The target is a DUF6879 domain-containing protein from Actinomycetes.

Target sequence: MGTPLTNEKFEDLLAAATSSAVHLELRDAYMADASFVAWLETGDVSTDANDEWWISTVGKAVSRGVDVRRARIVSEPLSDYTRWLWECTDSVNLTAGEQVRWLPRHRSAGLLTPPSDFWVFDSAVLVWNHFAGDGEWAGNEVTRDKSLVAQCSTAFAAVWQRAIDHGEYRPS

Starting nanobody, numbered sequentially rather than by an antibody scheme: QLQLVESGGGLVQAGGSMRLSCAASGTIINYAVGWHRQAPGKQRELVAKIIGGRTDYDDSVKGRFTISRDNTKNTVYLQMNSLKVEDTAVYYCAAYVGRYIPSSYWGQGTQVTVSS

Predicted structure:
Amino acid sequence: MGTPLTNEKFEDLLAAATSSAVHLELRDAYMADASFVAWLETGDVSTDANDEWWISTVGKAVSRGVDVRRARIVSEPLSDYTRWLWECTDSVNLTAGEQVRWLPRHRSAGLLTPPSDFWVFDSAVLVWNHFAGDGEWAGNEVTRDKSLVAQCSTAFAAVWQRAIDHGEYRPS
Amino acid sequence: QLQLVESGGGLVQAGGSMRLSCAASGTIINYAVGWHRQAPGKQRELVAKIIGGRTDYDDSVKGRFTISRDNTKNTVYLQMNSLKVEDTAVYYCAAYVGRYIPSSYWGQGTQVTVSS
């Protein structure tokens, strides 16, 4: 237990990707940081150094032609955390070159998804993202198992097809 | 990549005080930063966390430990007072970001040994 992994593994996987990087997010809250606390207090959505790092890192992959997509399954009414994410998506994720879609959980009936958040790179490398019950980061796990990769790719595609493009999503 | 290096550990008598430092290779103002500890045979546990100006502590250390941050030095501190033998552990500093990709940066750890 306690298998913390570093985001150097993420950076290496993204740097090696040639065609796609897809990410499924399943939680209504993740780890708070100082920018989230500032948003709670004042509504501030200014970008920070972590945002700049993300924009640069993903932007390099997008410049090479990697198709980067993010699907967020969320409960409505949005938590403070996911409302903050929604408010920051234009200036961070879209600026980085990601495509972002949202799926309200009440509209997800009939979809089967894995229990944990994940990335799939090039339809070949699956990265599980693990969180503790309180939202603390618990590490990630990398696999190239063809069956798991295929199942997660299928789950992502099904969510993506039903999800609402960020530009059209109006959360309640 | 952000690198974290802990220092300040060592041997101290019960009832004593010790201050741990976590030096970061870059700007940490926007991270959540936590101190964890792992005693022999036990799982790693969070003992203190700082996010912006807010702090949070495990019940076992409340009133005895204080986490603080100096953003100009990119350093986070853990002041440990009224140390007990059960505080003996390897202490790890960790910085967390989860908005985009969940990730954490961990130091190598510093040993704290509290003698009776």

All structures and binding changes here are computed predictions, not laboratory measurements.

The first step is Asn30→Ser in the binder's CDR1, where asparagine rests against target Asp48. In this variant, predicted recognition of the target is intact. Serine makes a hydrogen bond to target Asn50 instead, probably an even trade. The starting design remains the parent, the best design so far, on which each step builds.

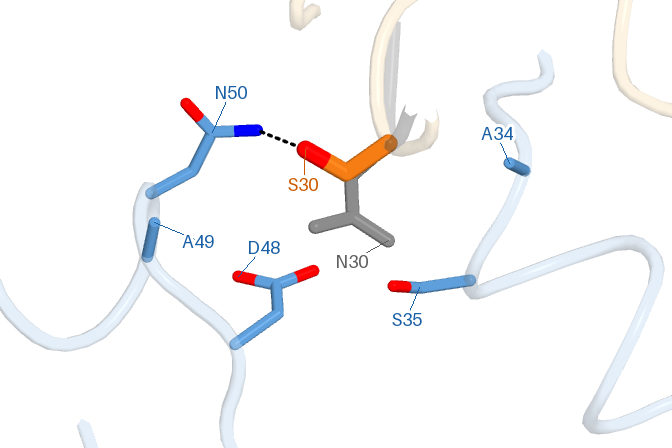
Asn30→Ser near target Asp48 and Asn50, with the old side chain gray, the new one orange and target residues blue. Only one of the repeated predictions is pictured each time, with dashes for its possible hydrogen bonds; the description keeps to bonds found in a majority of the models.

Ala32→Ile enlarges a CDR1 residue that only grazes the target's own Ala32 and Asp33. If it goes ahead, the parent is expected to be the better binder, so alanine stays. The variant has no reliable pose to inspect, but a branched side chain may need more room than is available.

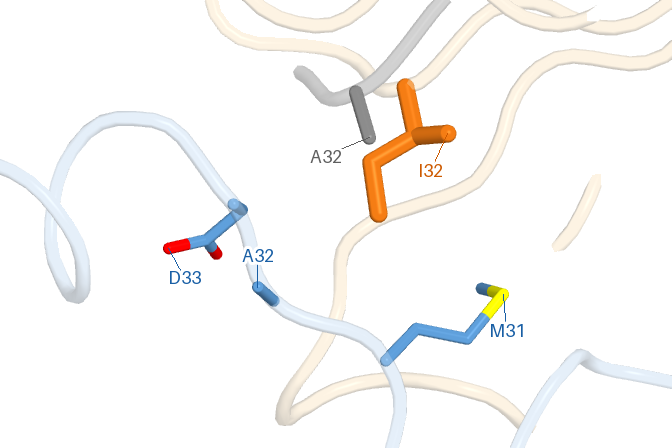
Binder Ala32→Ile beside target Met31, Ala32 and Asp33.

Arg99→Lys alters a CDR3 residue that forms salt bridges with target Asp48 and Asp51 and lies against Trp84 and Leu85. Modelled binding strength seems higher than for the parent. Lysine loses the Asp48 bridge, keeps the other contacts and adds target Cys88. Its slimmer tip may fit this partly hydrophobic site better while still supplying a positive charge. Lys99 is carried forward.

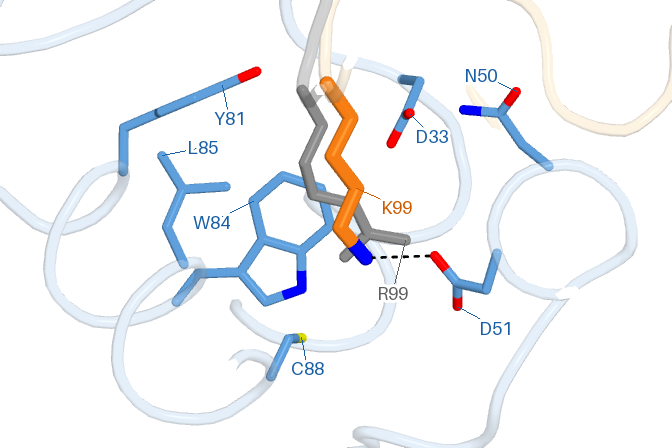
Arg99→Lys among target Asp51, Trp84, Leu85 and Cys88.

Asn30→Ser returns on the new parent, where asparagine touches target Asp48 and shares a backbone-to-backbone hydrogen bond with target Ala34. With it applied, binding is predicted to be maintained. Serine preserves both contacts, plausibly because a bond between backbones requires no particular side chain. The parent keeps Asn30.

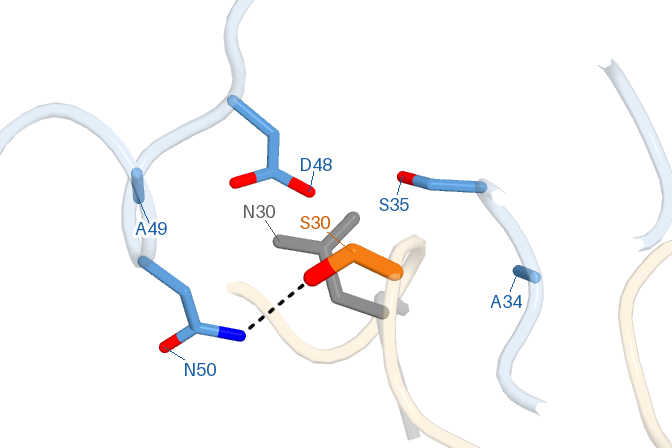
Asn30→Ser beside target Ala34 and Asp48.

Ile101→Leu reshapes a CDR3 side chain nestled against target Phe10, Trp53 and Trp54. Computed against the parent, the outcome is flat for binding. Leucine holds Phe10 and Trp54 but loses Trp53, while binder Tyr100 gains a hydrogen bond to the backbone of target Asp51. This aromatic patch apparently accepts either hydrophobic isomer, and Ile101 stays.

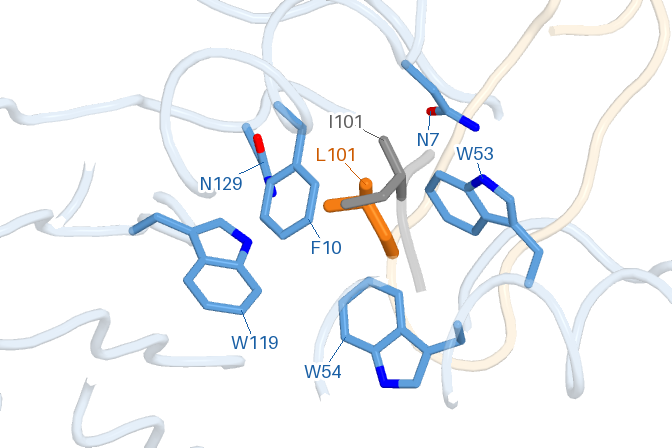
Ile101→Leu among target Phe10, Trp53 and Trp54.

Asn30→Lys/Arg54→Phe changes two loops. Asn30 contacts target Ala34 and Asp48, while Arg54, in CDR2, leans on target Val37. In this variant, predicted recognition is much poorer, and the pair is dropped. No dependable pose emerges, so contacts cannot tell us whether the longer lysine, the uncharged ring or both are responsible.

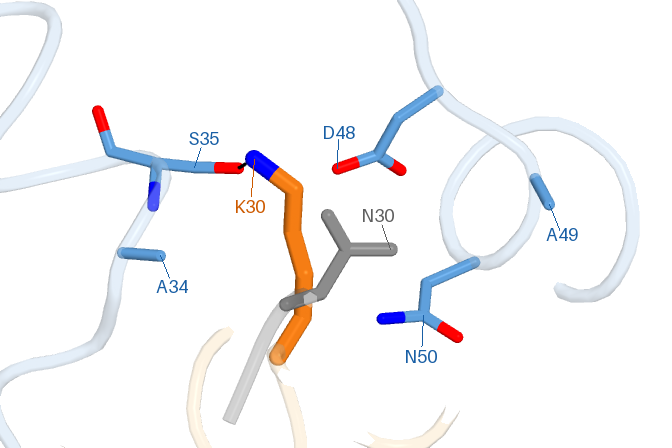
Asn30→Lys near target Ala34, Asp48 and Asn50.

Ser103→Asn affects a CDR3 residue that just brushes target Met31 and Trp137. If it goes ahead, the parent is predicted to remain the better binder. Asparagine is equally peripheral. Elsewhere, binder Ser104 gains a hydrogen bond to target Trp137, and binder Asn30 loses its backbone bond to target Ala34, so the cost may be indirect. Ser103 stays.

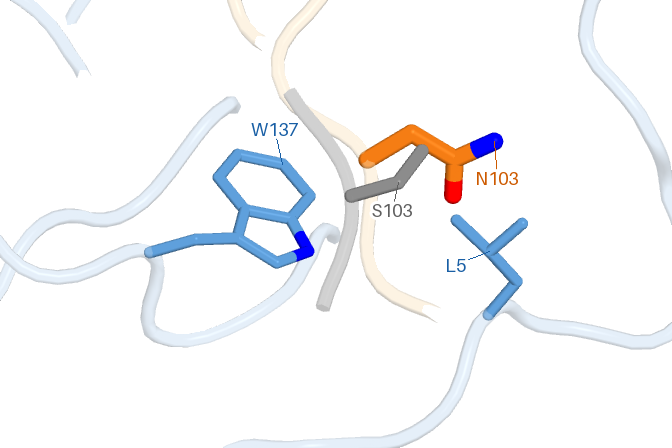
Ser103→Asn near target Leu5 and Trp137.

Tyr100→Val removes a CDR3 ring that touches target Asn50, Asp51, Trp54 and Val92, with a hydrogen bond to Asp51. Computed binding strength seems higher than for the parent, and Val100 is adopted. Valine retains only the Trp54 contact, but its backbone now bonds to target Arg70. Binder Gly98 also gains a backbone hydrogen bond to target Asp33, and Lys99 settles against target Asp51. Better seating of the loop may outweigh the lost side-chain contacts.

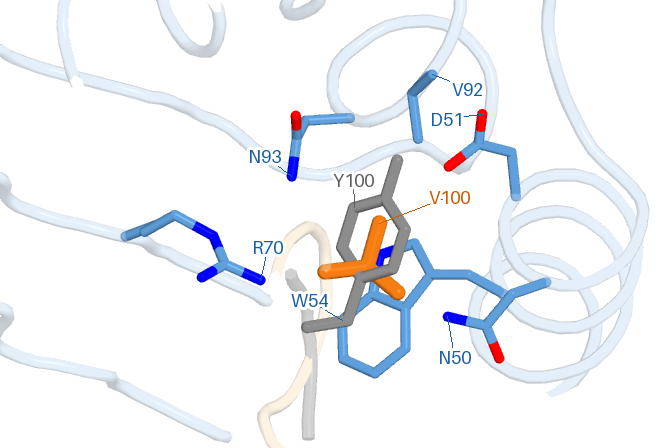
Tyr100→Val among target Asp51, Trp54, Arg70 and Val92.

Ala32→Ile is tried on this parent, whose alanine skims target Ala32, Asp33 and Ala34. With it applied, binding is predicted to be sharply reduced. Isoleucine presses on target Met31, Ala32 and Asp33, but binder Arg54 loses target Val37 and Lys99 loses target Leu85. Added bulk here probably pries other contacts apart, which would also fit the earlier result. Alanine is retained.

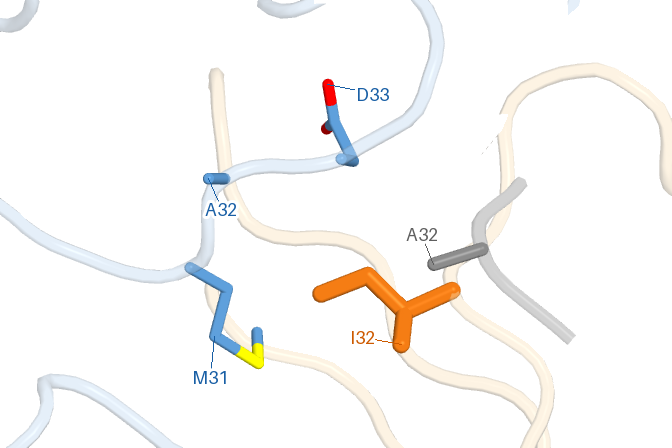
Binder Ala32→Ile next to target Met31, Ala32 and Asp33.

Gly52→Leu/Gly98→Ser adds side chains at two glycines. Gly52, in CDR2, scarcely reaches target Ala34, while Gly98, in CDR3, bonds through its backbone to target Asp33. Computed against the parent, the outcome is strongly negative for binding. Leucine meets target Ala34 and Val37. Serine keeps the backbone bond, adds hydrogen bonds to target Asp33 and Tyr81, and touches Trp84, while binder Lys99 loses target Leu85. These mostly added contacts do not explain the decline. Either loop may need the backbone freedom of glycine, and both glycines stay.

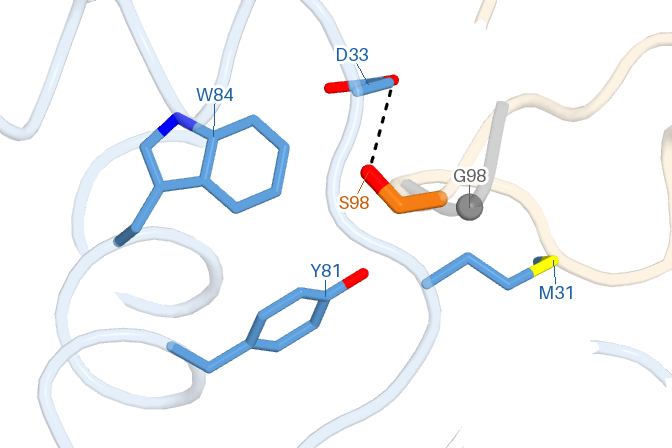
Gly98→Ser among target Asp33, Tyr81 and Trp84.

Val100→Tyr/Ser104→Leu pairs a reversion with a new CDR3 replacement. Valine touches target Trp54 and bonds through its backbone to Arg70, while serine lies at the fringe of target Pro4, Leu5 and Trp137. In this variant, predicted recognition is better, and both replacements are kept. Tyrosine recovers its former contacts, adds target Asn93 and preserves the Arg70 bond. Leu104 and binder Tyr96 both settle onto target Trp137, although Lys99 loses its packing against target Asp51 and Leu85. Only Leu104 separates this design from the earlier Lys99/Tyr100 parent, which the valine design had already surpassed. That points to a benefit from leucine, probably through covering the tryptophan ring.

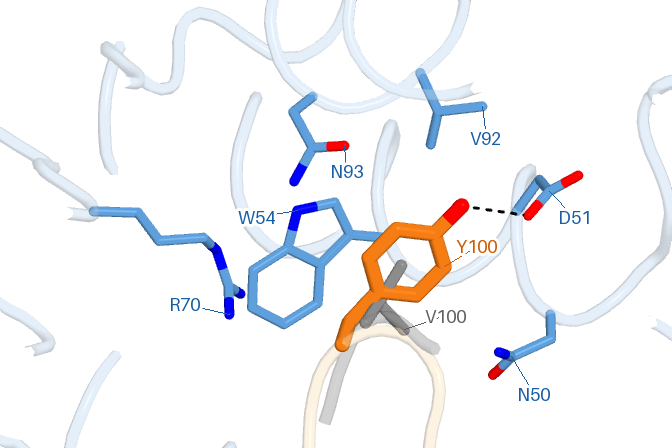
Val100→Tyr among target Asp51, Trp54, Arg70 and Asn93.

Pro102→Asn replaces a CDR3 proline seated on target Phe131 and Trp137. If it goes ahead, the parent is expected to be the better binder by far. Asparagine touches target Phe10 instead, and the pose shifts. Binder Tyr31 and Lys49 pick up contacts, but Ile51 loses target Val37, Arg54 its salt bridge to target Glu41, and Tyr100 its contact with target Asn93. Proline, which stays, likely both braces the loop and offers a nonpolar face to the aromatic rings.

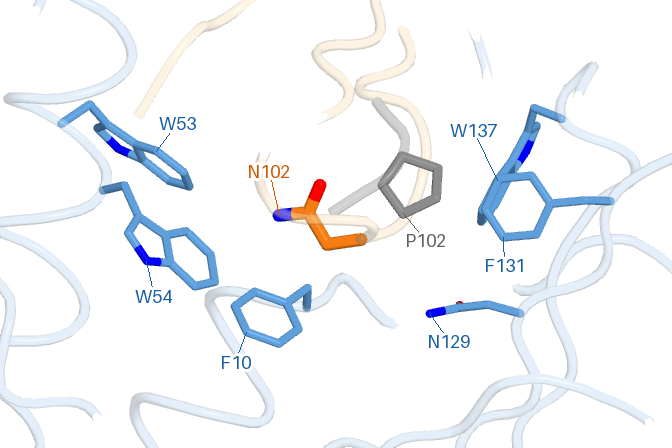
Pro102→Asn near target Phe10, Phe131 and Trp137.

Tyr96→Phe/Leu104→Glu alters two CDR3 residues lying on target Trp137, with Tyr96 also touching target Met31. Modelled binding strength seems far lower than for the parent, so neither is kept. Phenylalanine holds only Met31, while glutamate touches Trp137 and hydrogen-bonds to it. Binder Tyr105 gains target Asn7, but Ile51, Gly98 and Ile101 lose contacts with target Ala34, Asp33 and Trp53, respectively. A charge on a nonpolar patch may be costly, though the missing hydroxyl could matter too.

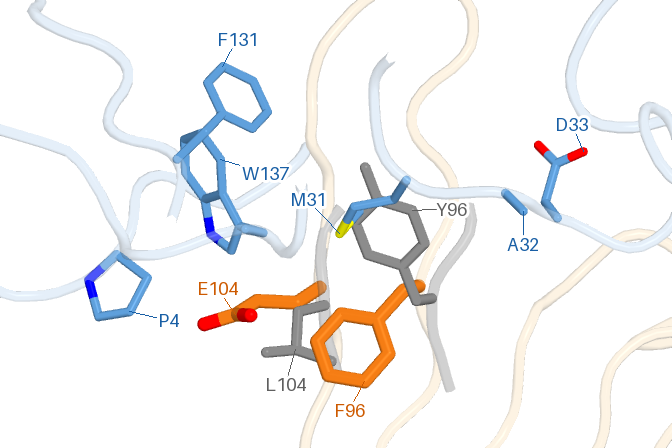
Tyr96→Phe/Leu104→Glu near target Met31 and Trp137.

Lys99→Val/Leu104→Ile introduces two side chains that branch close to the backbone. Lysine pairs with target Asp51 and lies along Trp84 and Cys88, while leucine covers target Trp137. With both applied, binding is predicted to be greatly reduced, and the parent stands. Valine cannot form the salt bridge, but with two replacements and no trustworthy pose, the cause is unresolved.

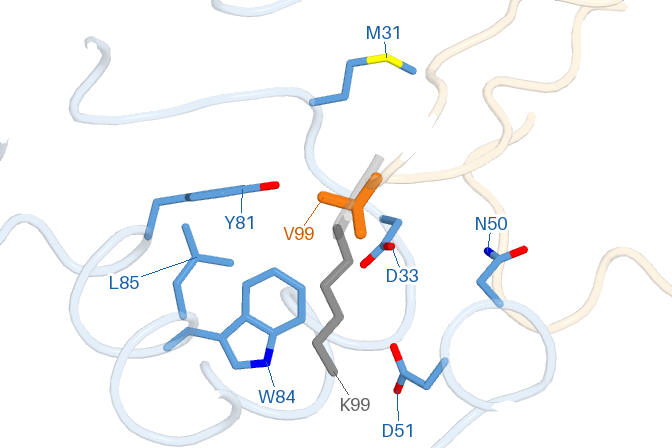
Lys99→Val among target Asp51, Trp84 and Leu85.

Leu104→Ile alone changes the branching of that residue on target Trp137. Computed against the parent, the outcome is strongly negative for binding, so leucine stays. Isoleucine touches Trp137 and target Met31, yet binder Tyr96 loses Trp137, Ile51 loses target Ala34, and Val97 loses target Asn50. Shape seems to matter here as well as hydrophobicity. Because this replacement suffices for a large decline, the preceding result cannot be pinned on Val99.

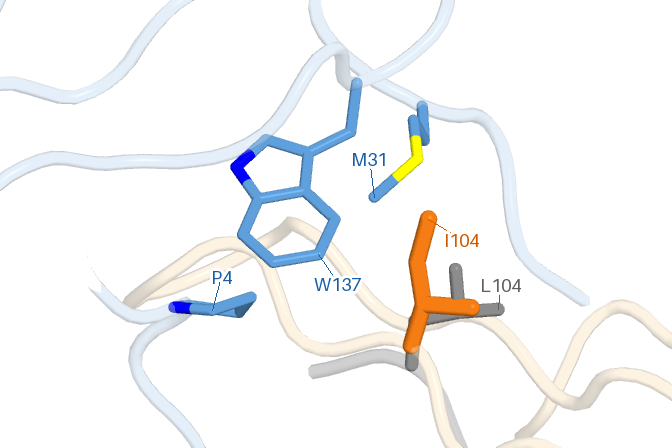
Leu104→Ile beside target Pro4, Met31 and Trp137.

Ile29→Trp/Ser103→Ala changes a CDR1 residue that grazes target Ala34 and a CDR3 residue with no persistent target contact. In this variant, predicted recognition is much poorer, and the pair is discarded. Tryptophan finds no stable partner, alanine touches target Trp53, and the pose shifts. Despite new contacts elsewhere, binder Asn30 loses target Ala34 and Asp48, and Arg54 loses target Val37. Either replacement might disturb the shape of its loop.

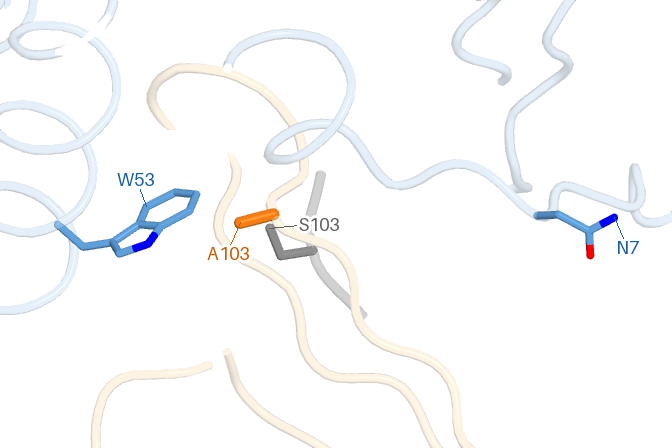
Ser103→Ala near target Asn7 and Trp53.

The best design overall carries Arg99→Lys/Ser104→Leu. It is predicted to bind far better than the starting nanobody, with moderate confidence in the modelled interface.

Final sequence: QLQLVESGGGLVQAGGSMRLSCAASGTIINYAVGWHRQAPGKQRELVAKIIGGRTDYDDSVKGRFTISRDNTKNTVYLQMNSLKVEDTAVYYCAAYVGKYIPSLYWGQGTQVTVSS

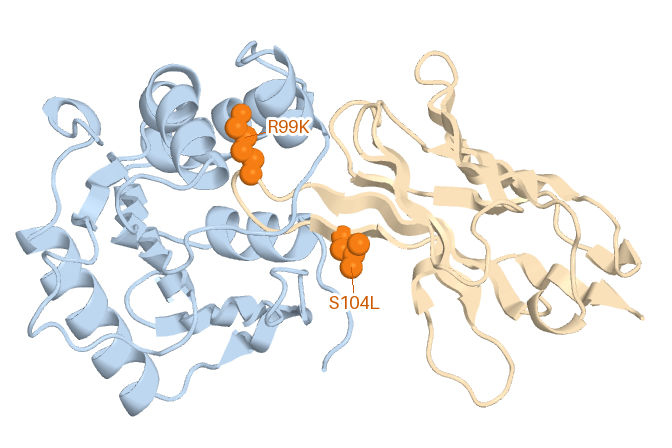
The final complex, with the target pale blue, the binder pale orange and the side chains from Arg99→Lys/Ser104→Leu as orange spheres.

For this target, the predictions favor an interface carried mainly by CDR3. They prefer lysine to arginine at binder position 99, pairing with target Asp51 beside Trp84 and Cys88, and leucine at 104, joining Tyr96 and Pro102 around target Trp137. Position 101 suits isoleucine or leucine against target Phe10 and Trp54. Position 100 accommodates tyrosine or valine, with a backbone bond to target Arg70 in the leading designs. Binder Asn30, Ile51 and Arg54 give support around target Ala34, Val37 and Glu41, and serine serves equally well at 30.

The predictions disfavor isoleucine at binder positions 32 and 104, and asparagine in place of Pro102. Keeping Gly52 and Gly98 and avoiding a charge at 104 also look prudent, though that evidence comes only from paired replacements. Above all, they favor side chains that fit without displacing the rest of the interface, since added local contacts often accompany weaker predicted binding.